# Reading a minibinder's interface with a bacterial peroxiredoxin

The starting design is a 63-residue minibinder that lays two helices against a largely helical patch of a bacterial peroxiredoxin. All structures and changes in binding described here come from computation, not experiment.

Target sequence: MSDEMPKTVIMCNHGDSDSVMAALIMGAAAAATGDQVLMFFQPGAAKMLVKGELEKYNGLPGLPDPIYLYDSIVTLDGKFILCELGLPNKGIKKEDLREEVEVRMAADFLLMAEGAAKFFSY

Starting binder: HETVEEKIARLEREIAANSRKMYKVVREMRKIGGRLSIEELIKAALKYGRVVRRLKKELKAAQ

A model of the two together, with the target as the first chain:
């Protein structure tokens, strides 16, 4: 089949629960309906990709747990990418990030996102 | 007993087989459109996806 799965790009620059949970929910829905999902975390949300941080939003009323959503996206071949500037800006060590997270410059991400059909910013 | 190379090859075959099943489900879900809830879609996709994720972790550990 020459149909390519459409790309969904989700930018996240805010680490509050409303922003992060909305980004994860939309990413998981896009992945589960067959989209290629690219999650790009900017410095404002970089802390959320540190091990243990997403778990702080477990149990929010009416929402799936963030780890369930994160694992769903990864399992469905979605990518989590942290802007490289988030490391020095937030004092984050790369080894403290979740295993699946790729660190990339914004220009690299823009090339990965070429041809994307859907764009969301949180 | 299985060599490391035989284990890697077996895991690669099992990943490929279960990934085909996972994406077959995803393609069927796409044909339905938005008639299922997000939770129903994710649950269906993860039936085989959890196996794939586990096998990929085992493969990484074997390398």
């Amino acid at each position: 089949m020459s149909d390519e799965m459409p790309k969904t790009v989700i930018m996240c620059n805010h680490g509050d629960s409303d922003s992060v949970m909305a980004a994860l929910i939309m990413g998981a829905a896009a992945a589960a309906t067959g989209d290629q999902v690219l999650m790009f975390f900017q410095p404002g949300a970089a802390k959320m990709l540190v091990k243990g941080e997403l778990e702080k939003y477990n149990g929010l009323p009416g929402l799936p747990d963030p780890i369930y959503l994160y694992d769903s996206i990864v399992t469905l071949d979605g990518k989590f990418i942290l802007c490289e500037l988030g490391l020095p800006n937030k004092g984050i060590k790369k080894e403290d990030l979740r295993e699946e997270v790729e660190v990339r410059m914004a220009a690299d991400f823009l090339l990965m996102a070429e041809g994307a059909a859907k764009f969301f910013s949180y | 007993h299985e060599t490391v190379e035989e284990k890697i090859a077996r895991l690669e075959r099992e990943i490929a087989a279960n990934s085909r099943k996972m994406y077959k489900v995803v393609r069927e879900m796409r044909k339905i459109g938005g008639r299922l809830s997000i939770e129903e879609l994710i649950k269906a996709a993860l039936k085989y996806g959890r196996v794939v994720r586990r096998l990929k972790k085992e493969l990484k550990a074997a390398q």

The binder's first helix reaches the target's Leu76 and the loop residues Pro6, Asp35 and Asp77. Its second lies along the target helices bearing Ala28, Thr33, Tyr68 and Thr75. Each variant makes replacements in the template, the best binder so far, and is compared with it.

## Glutamate in place of Arg30, methionine in place of Lys56

The binder's Arg30 touches the target's Pro6, hydrogen-bonds to the Thr33 backbone and forms a salt bridge with Asp35. Binder Lys56 pairs with target Asp77. Is this variant expected to keep, gain or lose binding?

It is likely to lose binding, and no reliable pose emerges. Both replacements remove a positive charge facing an aspartate, and glutamate may add repulsion.

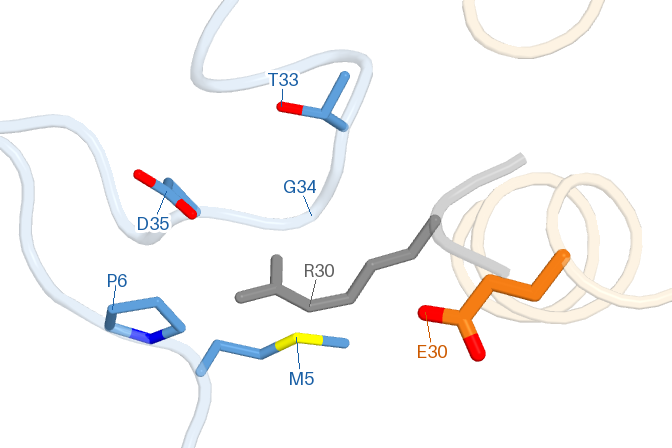
Glutamate (orange) in place of Arg30 (gray), overlaid on the template's pose, with target residues including Pro6, Thr33 and Asp35 in blue. Throughout, dashed lines are the polar contacts of just the one model drawn; a bond that most other predictions lack is treated as absent in the text.

## Phenylalanine in place of Ile38, alanine in place of Ile42

Ile38 rests on the target's Ala29, and Ile42 on the target's Ala28 and Tyr68. What do these replacements do to the strength of the complex?

They are predicted to weaken it, leaving the binder's placement uncertain. Alanine may leave a hollow where isoleucine sat, though the two effects cannot be separated.

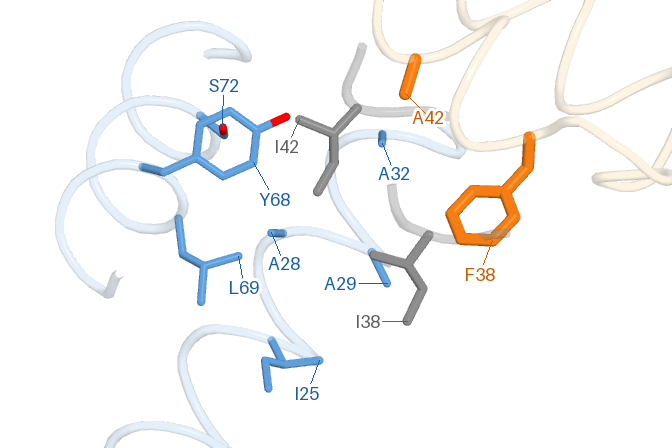
Phenylalanine in place of Ile38 and alanine in place of Ile42, overlaid on the template's pose near target Ala28, Ala29 and Tyr68.

## Methionine in place of Leu41, valine in place of Arg53

Leu41 meets the target's Thr33. Arg53 forms salt bridges with the target's Asp71 and Glu100 and lies against Val74 and Thr75. Would you agree that this variant binds better than the template?

The prediction disagrees: it binds worse, with no dependable pose. Valine offers no polar group and suits helices poorly, but the more flexible methionine could also contribute.

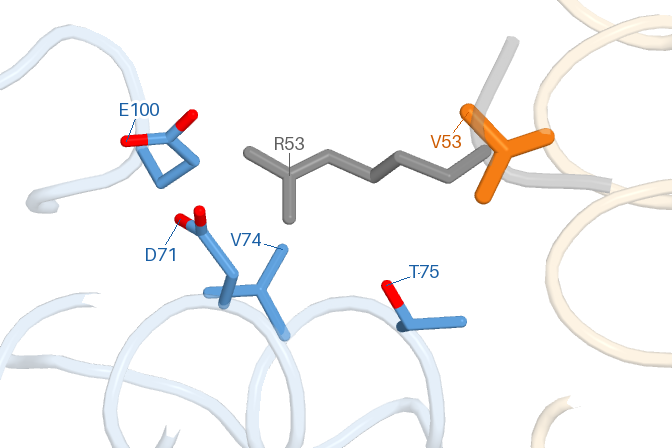
Valine in place of Arg53, with target Asp71, Val74, Thr75 and Glu100.

## Tryptophan in place of Leu41, leucine in place of Arg53

The same positions change: Leu41 beside target Thr33, and Arg53 beside target Asp71 and Glu100. If this variant were made, would it lose its grip?

Yes, its grip is expected to loosen greatly, and its contacts cannot be assigned. Since leucine suits a helix well, crowding by the bulky tryptophan is a plausible, untested reason for the larger loss.

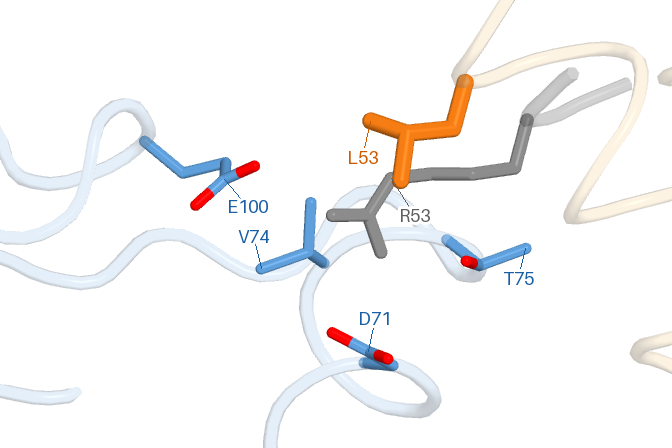
Leucine in place of Arg53, with target Asp71, Val74, Thr75 and Glu100.

## Arginine in place of Tyr23, glutamate in place of Lys31

Tyr23 hydrogen-bonds to the target's Asp77, while Lys31 has no lasting partner on the target. Should we expect binding to hold, rise or fall?

It is likely to fall, and the pose is unresolved. Arginine could in principle pair with an aspartate, but it may substitute poorly for a rigid ring. The charge reversal at position 31 may matter too.

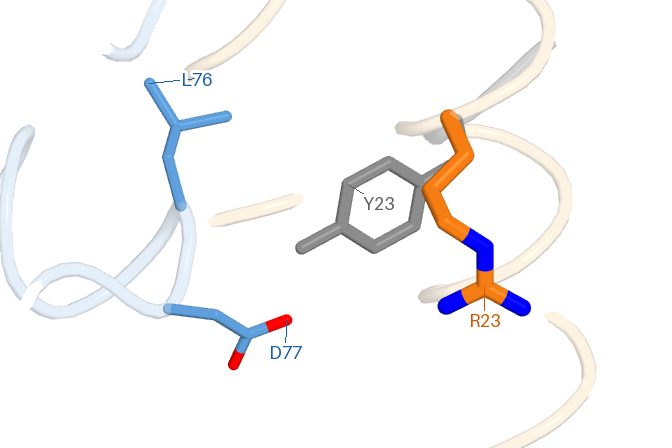
Arginine in place of Tyr23, overlaid on the template's pose near target Leu76 and Asp77.

## Serine in place of Ala45, lysine in place of Leu46

Ala45 sits against the target's Leu76, and Leu46 against the target's Ser72 and Thr75. How does the strength of the complex respond?

The computed complex weakens and has no settled arrangement. Both replacements put polar groups where nonpolar ones were packed, and shielding these from water is probably costly.

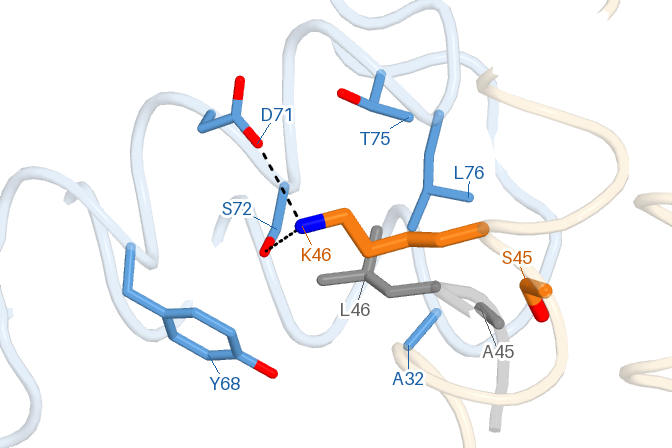
Serine in place of Ala45 and lysine in place of Leu46, near target Ser72, Thr75 and Leu76.

## Leucine in place of Ala45

Here only Ala45, the small neighbour of the target's Leu76, changes. Suppose someone claims that leucine makes a better binder. Do you agree?

The prediction says otherwise: it binds far worse, and no trustworthy pose is found. Leucine is nonpolar and comfortable in a helix, so size is the likely problem. This spot seems to have room for little more than a methyl group.

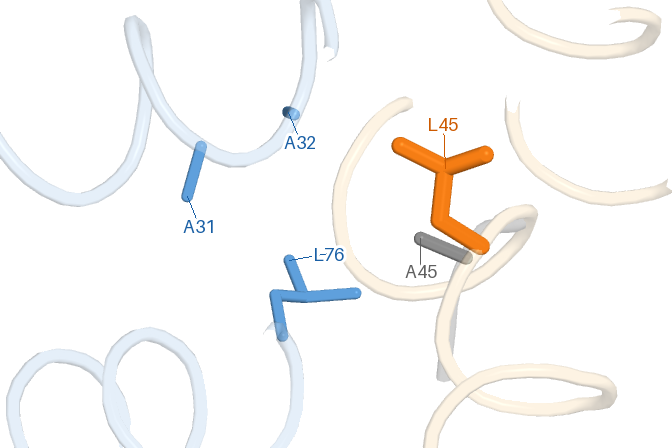
Leucine in place of Ala45, with target Ala31, Ala32 and Leu76.

## Serine in place of Arg50

The template is still the starting design, whose Arg50 only grazes the target's Tyr68 and Thr75. Would serine loosen its grip?

No, the modelled grip tightens, and this variant becomes the template. Ser50 makes no persistent contact, but the binder's Leu41 now also reaches the target's Ala29 and Ala32. The helix may seat a little differently, although the contacts at position 50 do not themselves explain the gain.

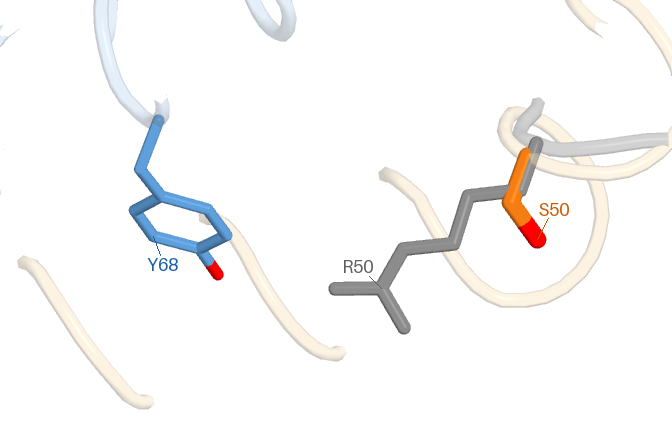
Serine in place of Arg50, with target Tyr68.

## Glutamine in place of Arg30, histidine in place of Arg53

Arg30 engages the target's Pro6, Thr33 and Asp35, despite the like charge of target Lys118 nearby. Arg53 engages the target's Asp71, Glu100 and Thr75. Is binding likely to be kept, gained or lost?

A large loss is predicted. Gln30 merely brushes target Thr33, and His53 stays against target Thr75 without the salt bridges. Elsewhere, binder Tyr23 loses its hydrogen bonds to target Leu76 and Asp77, and binder Leu41 leaves target Ala29, suggesting a disturbance that spreads across the interface.

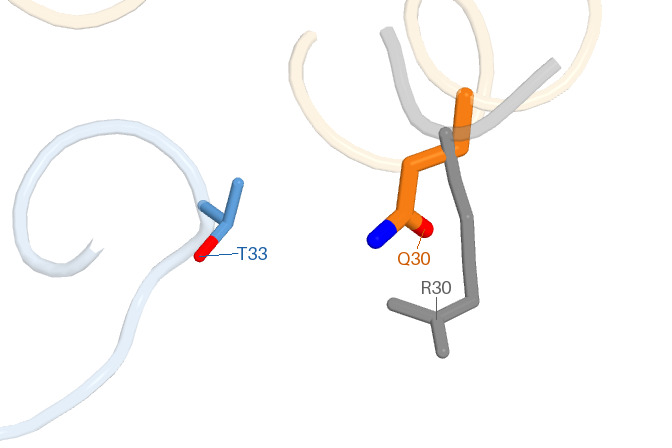
Glutamine in place of Arg30 near target Thr33, with the template overlaid on the variant's pose.

## Tyrosine in place of Leu46, proline in place of Arg53

Leu46 covers the target's Ser72, Thr75 and Leu76, and Arg53 pairs with the target's Asp71 and Glu100. What happens to the strength of the complex?

It drops sharply in the prediction, with no clear pose. Proline lacks the backbone hydrogen that a helix relies on and probably distorts the second helix. Tyrosine may also be too bulky for its site.

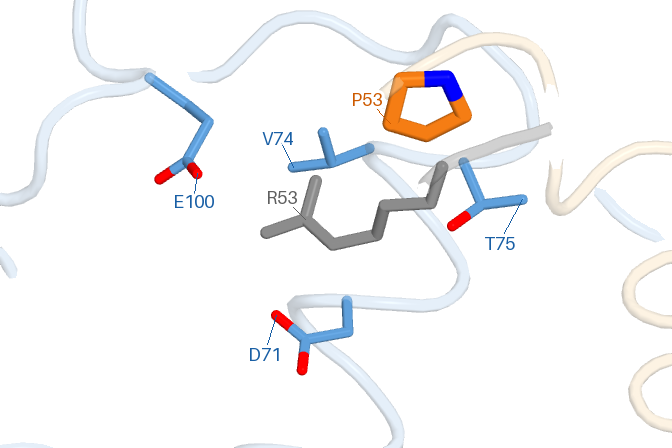
Proline in place of Arg53, with target Asp71, Val74, Thr75 and Glu100.

## Arginine in place of Val26, phenylalanine in place of Ile38

Val26 touches the target's Thr33, and Ile38 the target's Ala29. Is it fair to call this variant a better binder than the template?

Yes, it is predicted to bind better, and both replacements are carried forward. Arg26 lies against the target's Met5, Gly34 and Leu76 and hydrogen-bonds to the backbone of Ala31, Asp35 and Leu76. Phe38 keeps target Ala29 and adds Ile25, Pro64 and Leu69.

Arginine's long reach and hydrogen-bond donors appear to suit these backbone carbonyls, while the ring fills a nonpolar patch. Neither can take sole credit, but phenylalanine's fit here hints that its earlier pairing suffered from losing Ile42.

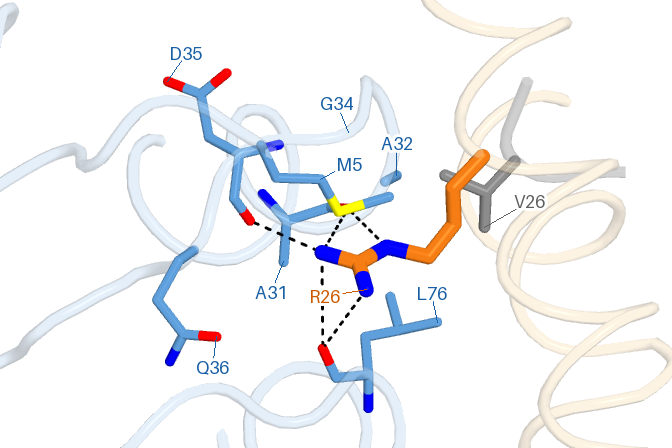
Arginine in place of Val26, near target Met5, Ala31, Gly34, Asp35 and Leu76.

## Glutamate in place of Lys43

Lys43 makes only glancing contact with the target's Tyr68. Would you expect the charge reversal to preserve, improve or reduce binding?

Binding is likely to stay about the same, and the template is unchanged. Glu43 hydrogen-bonds to target Tyr68, while binder Arg26 slips off target Gly34. A hydrogen bond at the rim may add little because water competes for it.

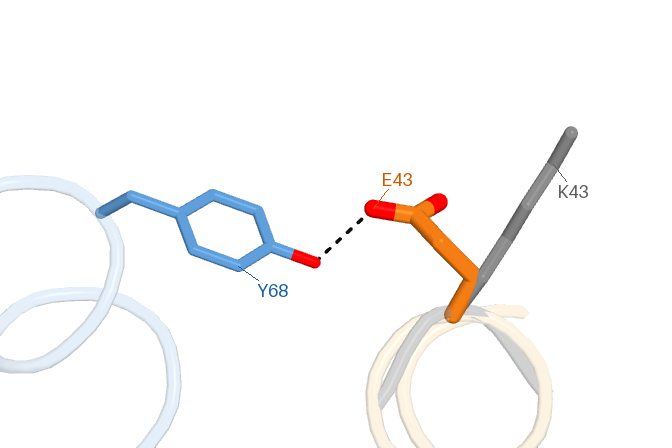
Glutamate in place of Lys43, with target Tyr68.

## Serine in place of Tyr23, tryptophan in place of Phe38

Tyr23 now rests on the target's Met5 as well as bonding to Asp77. Phe38 sits among the target's Ile25, Ala29, Pro64 and Leu69. What does this pair do to the complex?

It is computed to weaken it greatly, leaving no credible pose. Serine is probably too short to reach tyrosine's partners, and tryptophan may overfill its patch. Either could account for the loss.

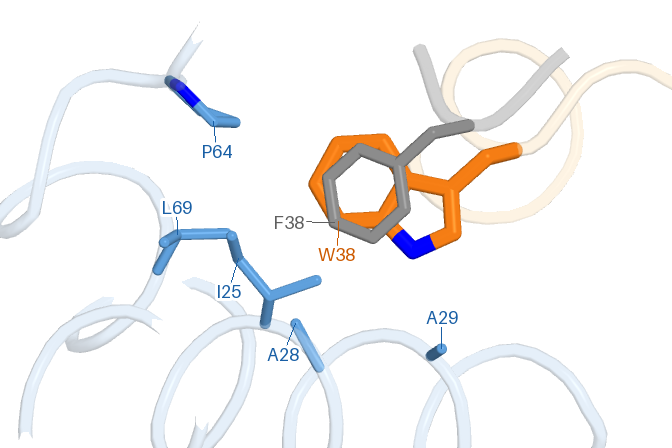
Tryptophan in place of Phe38, near target Ile25, Ala29, Pro64 and Leu69.

## Tyrosine in place of Arg30

Arg30 touches the target's Pro6, pairs with Asp35 and hydrogen-bonds to the backbone of Thr33 and Gly34. Would you accept the claim that tyrosine improves on it?

The prediction rejects it: binding is far worse. Tyr30 simply leans on target Thr33, and binder Arg26 loses target Met5. This lone replacement suggests that an aromatic ring cannot make up for arginine's charge and backbone bonds.

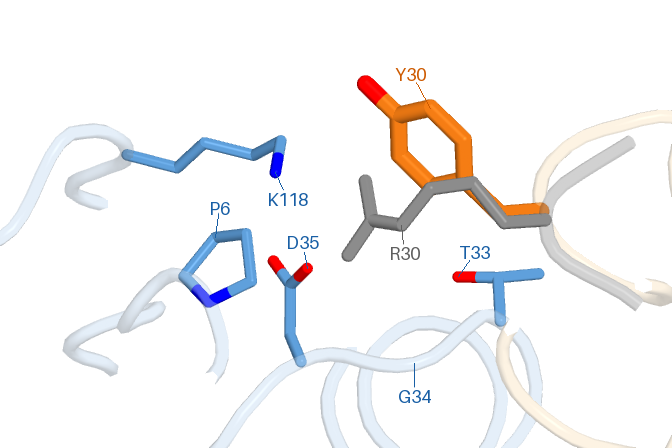
Tyrosine in place of Arg30, with target Pro6, Thr33, Gly34, Asp35 and Lys118.

## Leucine in place of Met29, arginine in place of Ser50

Met29 skims the target's Ala32 and Thr33, and Ser50 just reaches the target's Thr75. If this variant were made, would its hold slacken?

No, its hold is expected to tighten, and it becomes the template. Leu29 skims the same residues, and the restored Arg50 grazes target Tyr68 and Thr75. These contacts do not explain the gain. Because removing Arg50 helped earlier, either leucine outweighs its return or the preference at position 50 depends on the surrounding sequence.

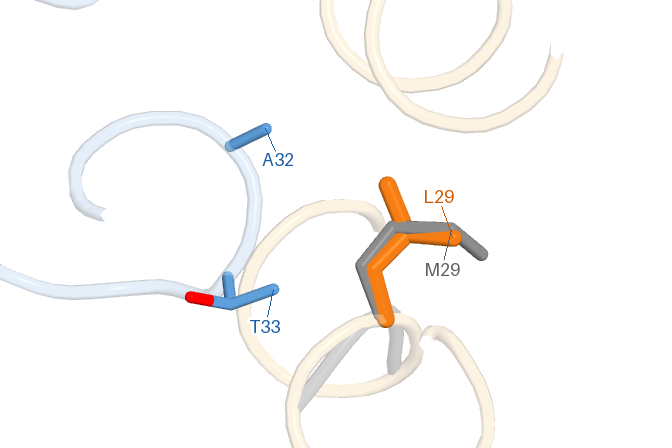
Leucine in place of Met29, with target Ala32 and Thr33.

## Isoleucine in place of Leu46, asparagine in place of Arg53

Leu46 lies against the target's Tyr68, Ser72, Thr75 and Leu76. Arg53 pairs with the target's Asp71 and Glu100, touches Val74 and Thr75, and hydrogen-bonds to Thr75 and the Asp71 backbone. Should this variant keep, gain or lose binding?

It is likely to gain binding, and both replacements are kept. Ile46 retains leucine's partners, while Asn53 holds only a hydrogen bond to target Thr75. The salt bridges at position 53 disappear, as does that between binder Lys60 and target Glu99, so they appear dispensable here. Isoleucine may fit more snugly, or the shorter asparagine may be easier to hold still, but neither is tested alone.

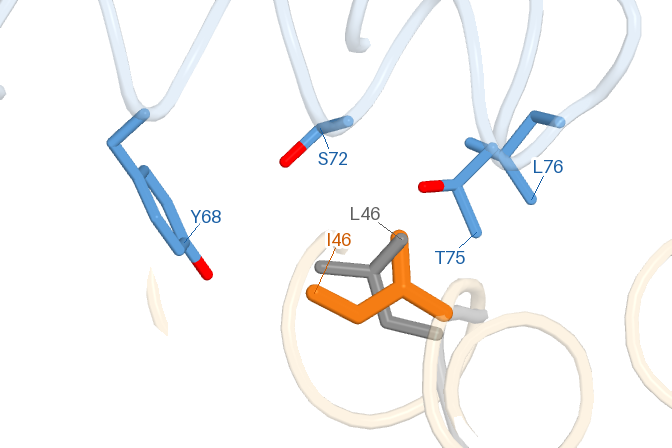
Isoleucine in place of Leu46, with target Tyr68, Ser72, Thr75 and Leu76.

## The resulting design

That last variant is the best overall, with a confidently modelled interface and far better predicted binding than the start. It differs from the start by Arg26, Leu29, Phe38, Ile46 and Asn53.

Final binder: HETVEEKIARLEREIAANSRKMYKVRRELRKIGGRLSFEELIKAAIKYGRVVNRLKKELKAAQ

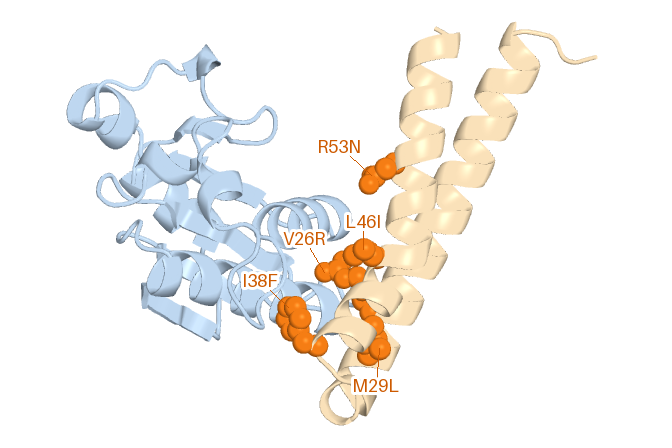
The whole final complex, with the target pale blue, the binder pale orange and the side chains that differ from the start as orange spheres.

## What this target wants

On the binder's first helix, the predictions favor long hydrogen-bond donors: Arg30 at the target's Asp35 and neighbouring backbone, Arg26 reaching target backbone carbonyls, and Tyr23 between target Met5 and Asp77. Binder Met22 adds nonpolar contact with target Leu76.

On the second helix, they favor nonpolar side chains sized to their sites: Phe38 for the target's Ile25, Pro64 and Leu69 patch, medium aliphatic residues at 41, 42 and 46, and a small alanine at 45. A neutral hydrogen-bonding residue at 53 can suffice for target Thr75, at least alongside Ile46.

The clearest things to avoid, each shown by a lone replacement, are added bulk at 45 and trading Arg30 for tyrosine. Paired replacements also argue, less directly, against tryptophan at 38 or 41, shrinking 23 or 42, polar groups at 45 and 46, and proline within the second helix.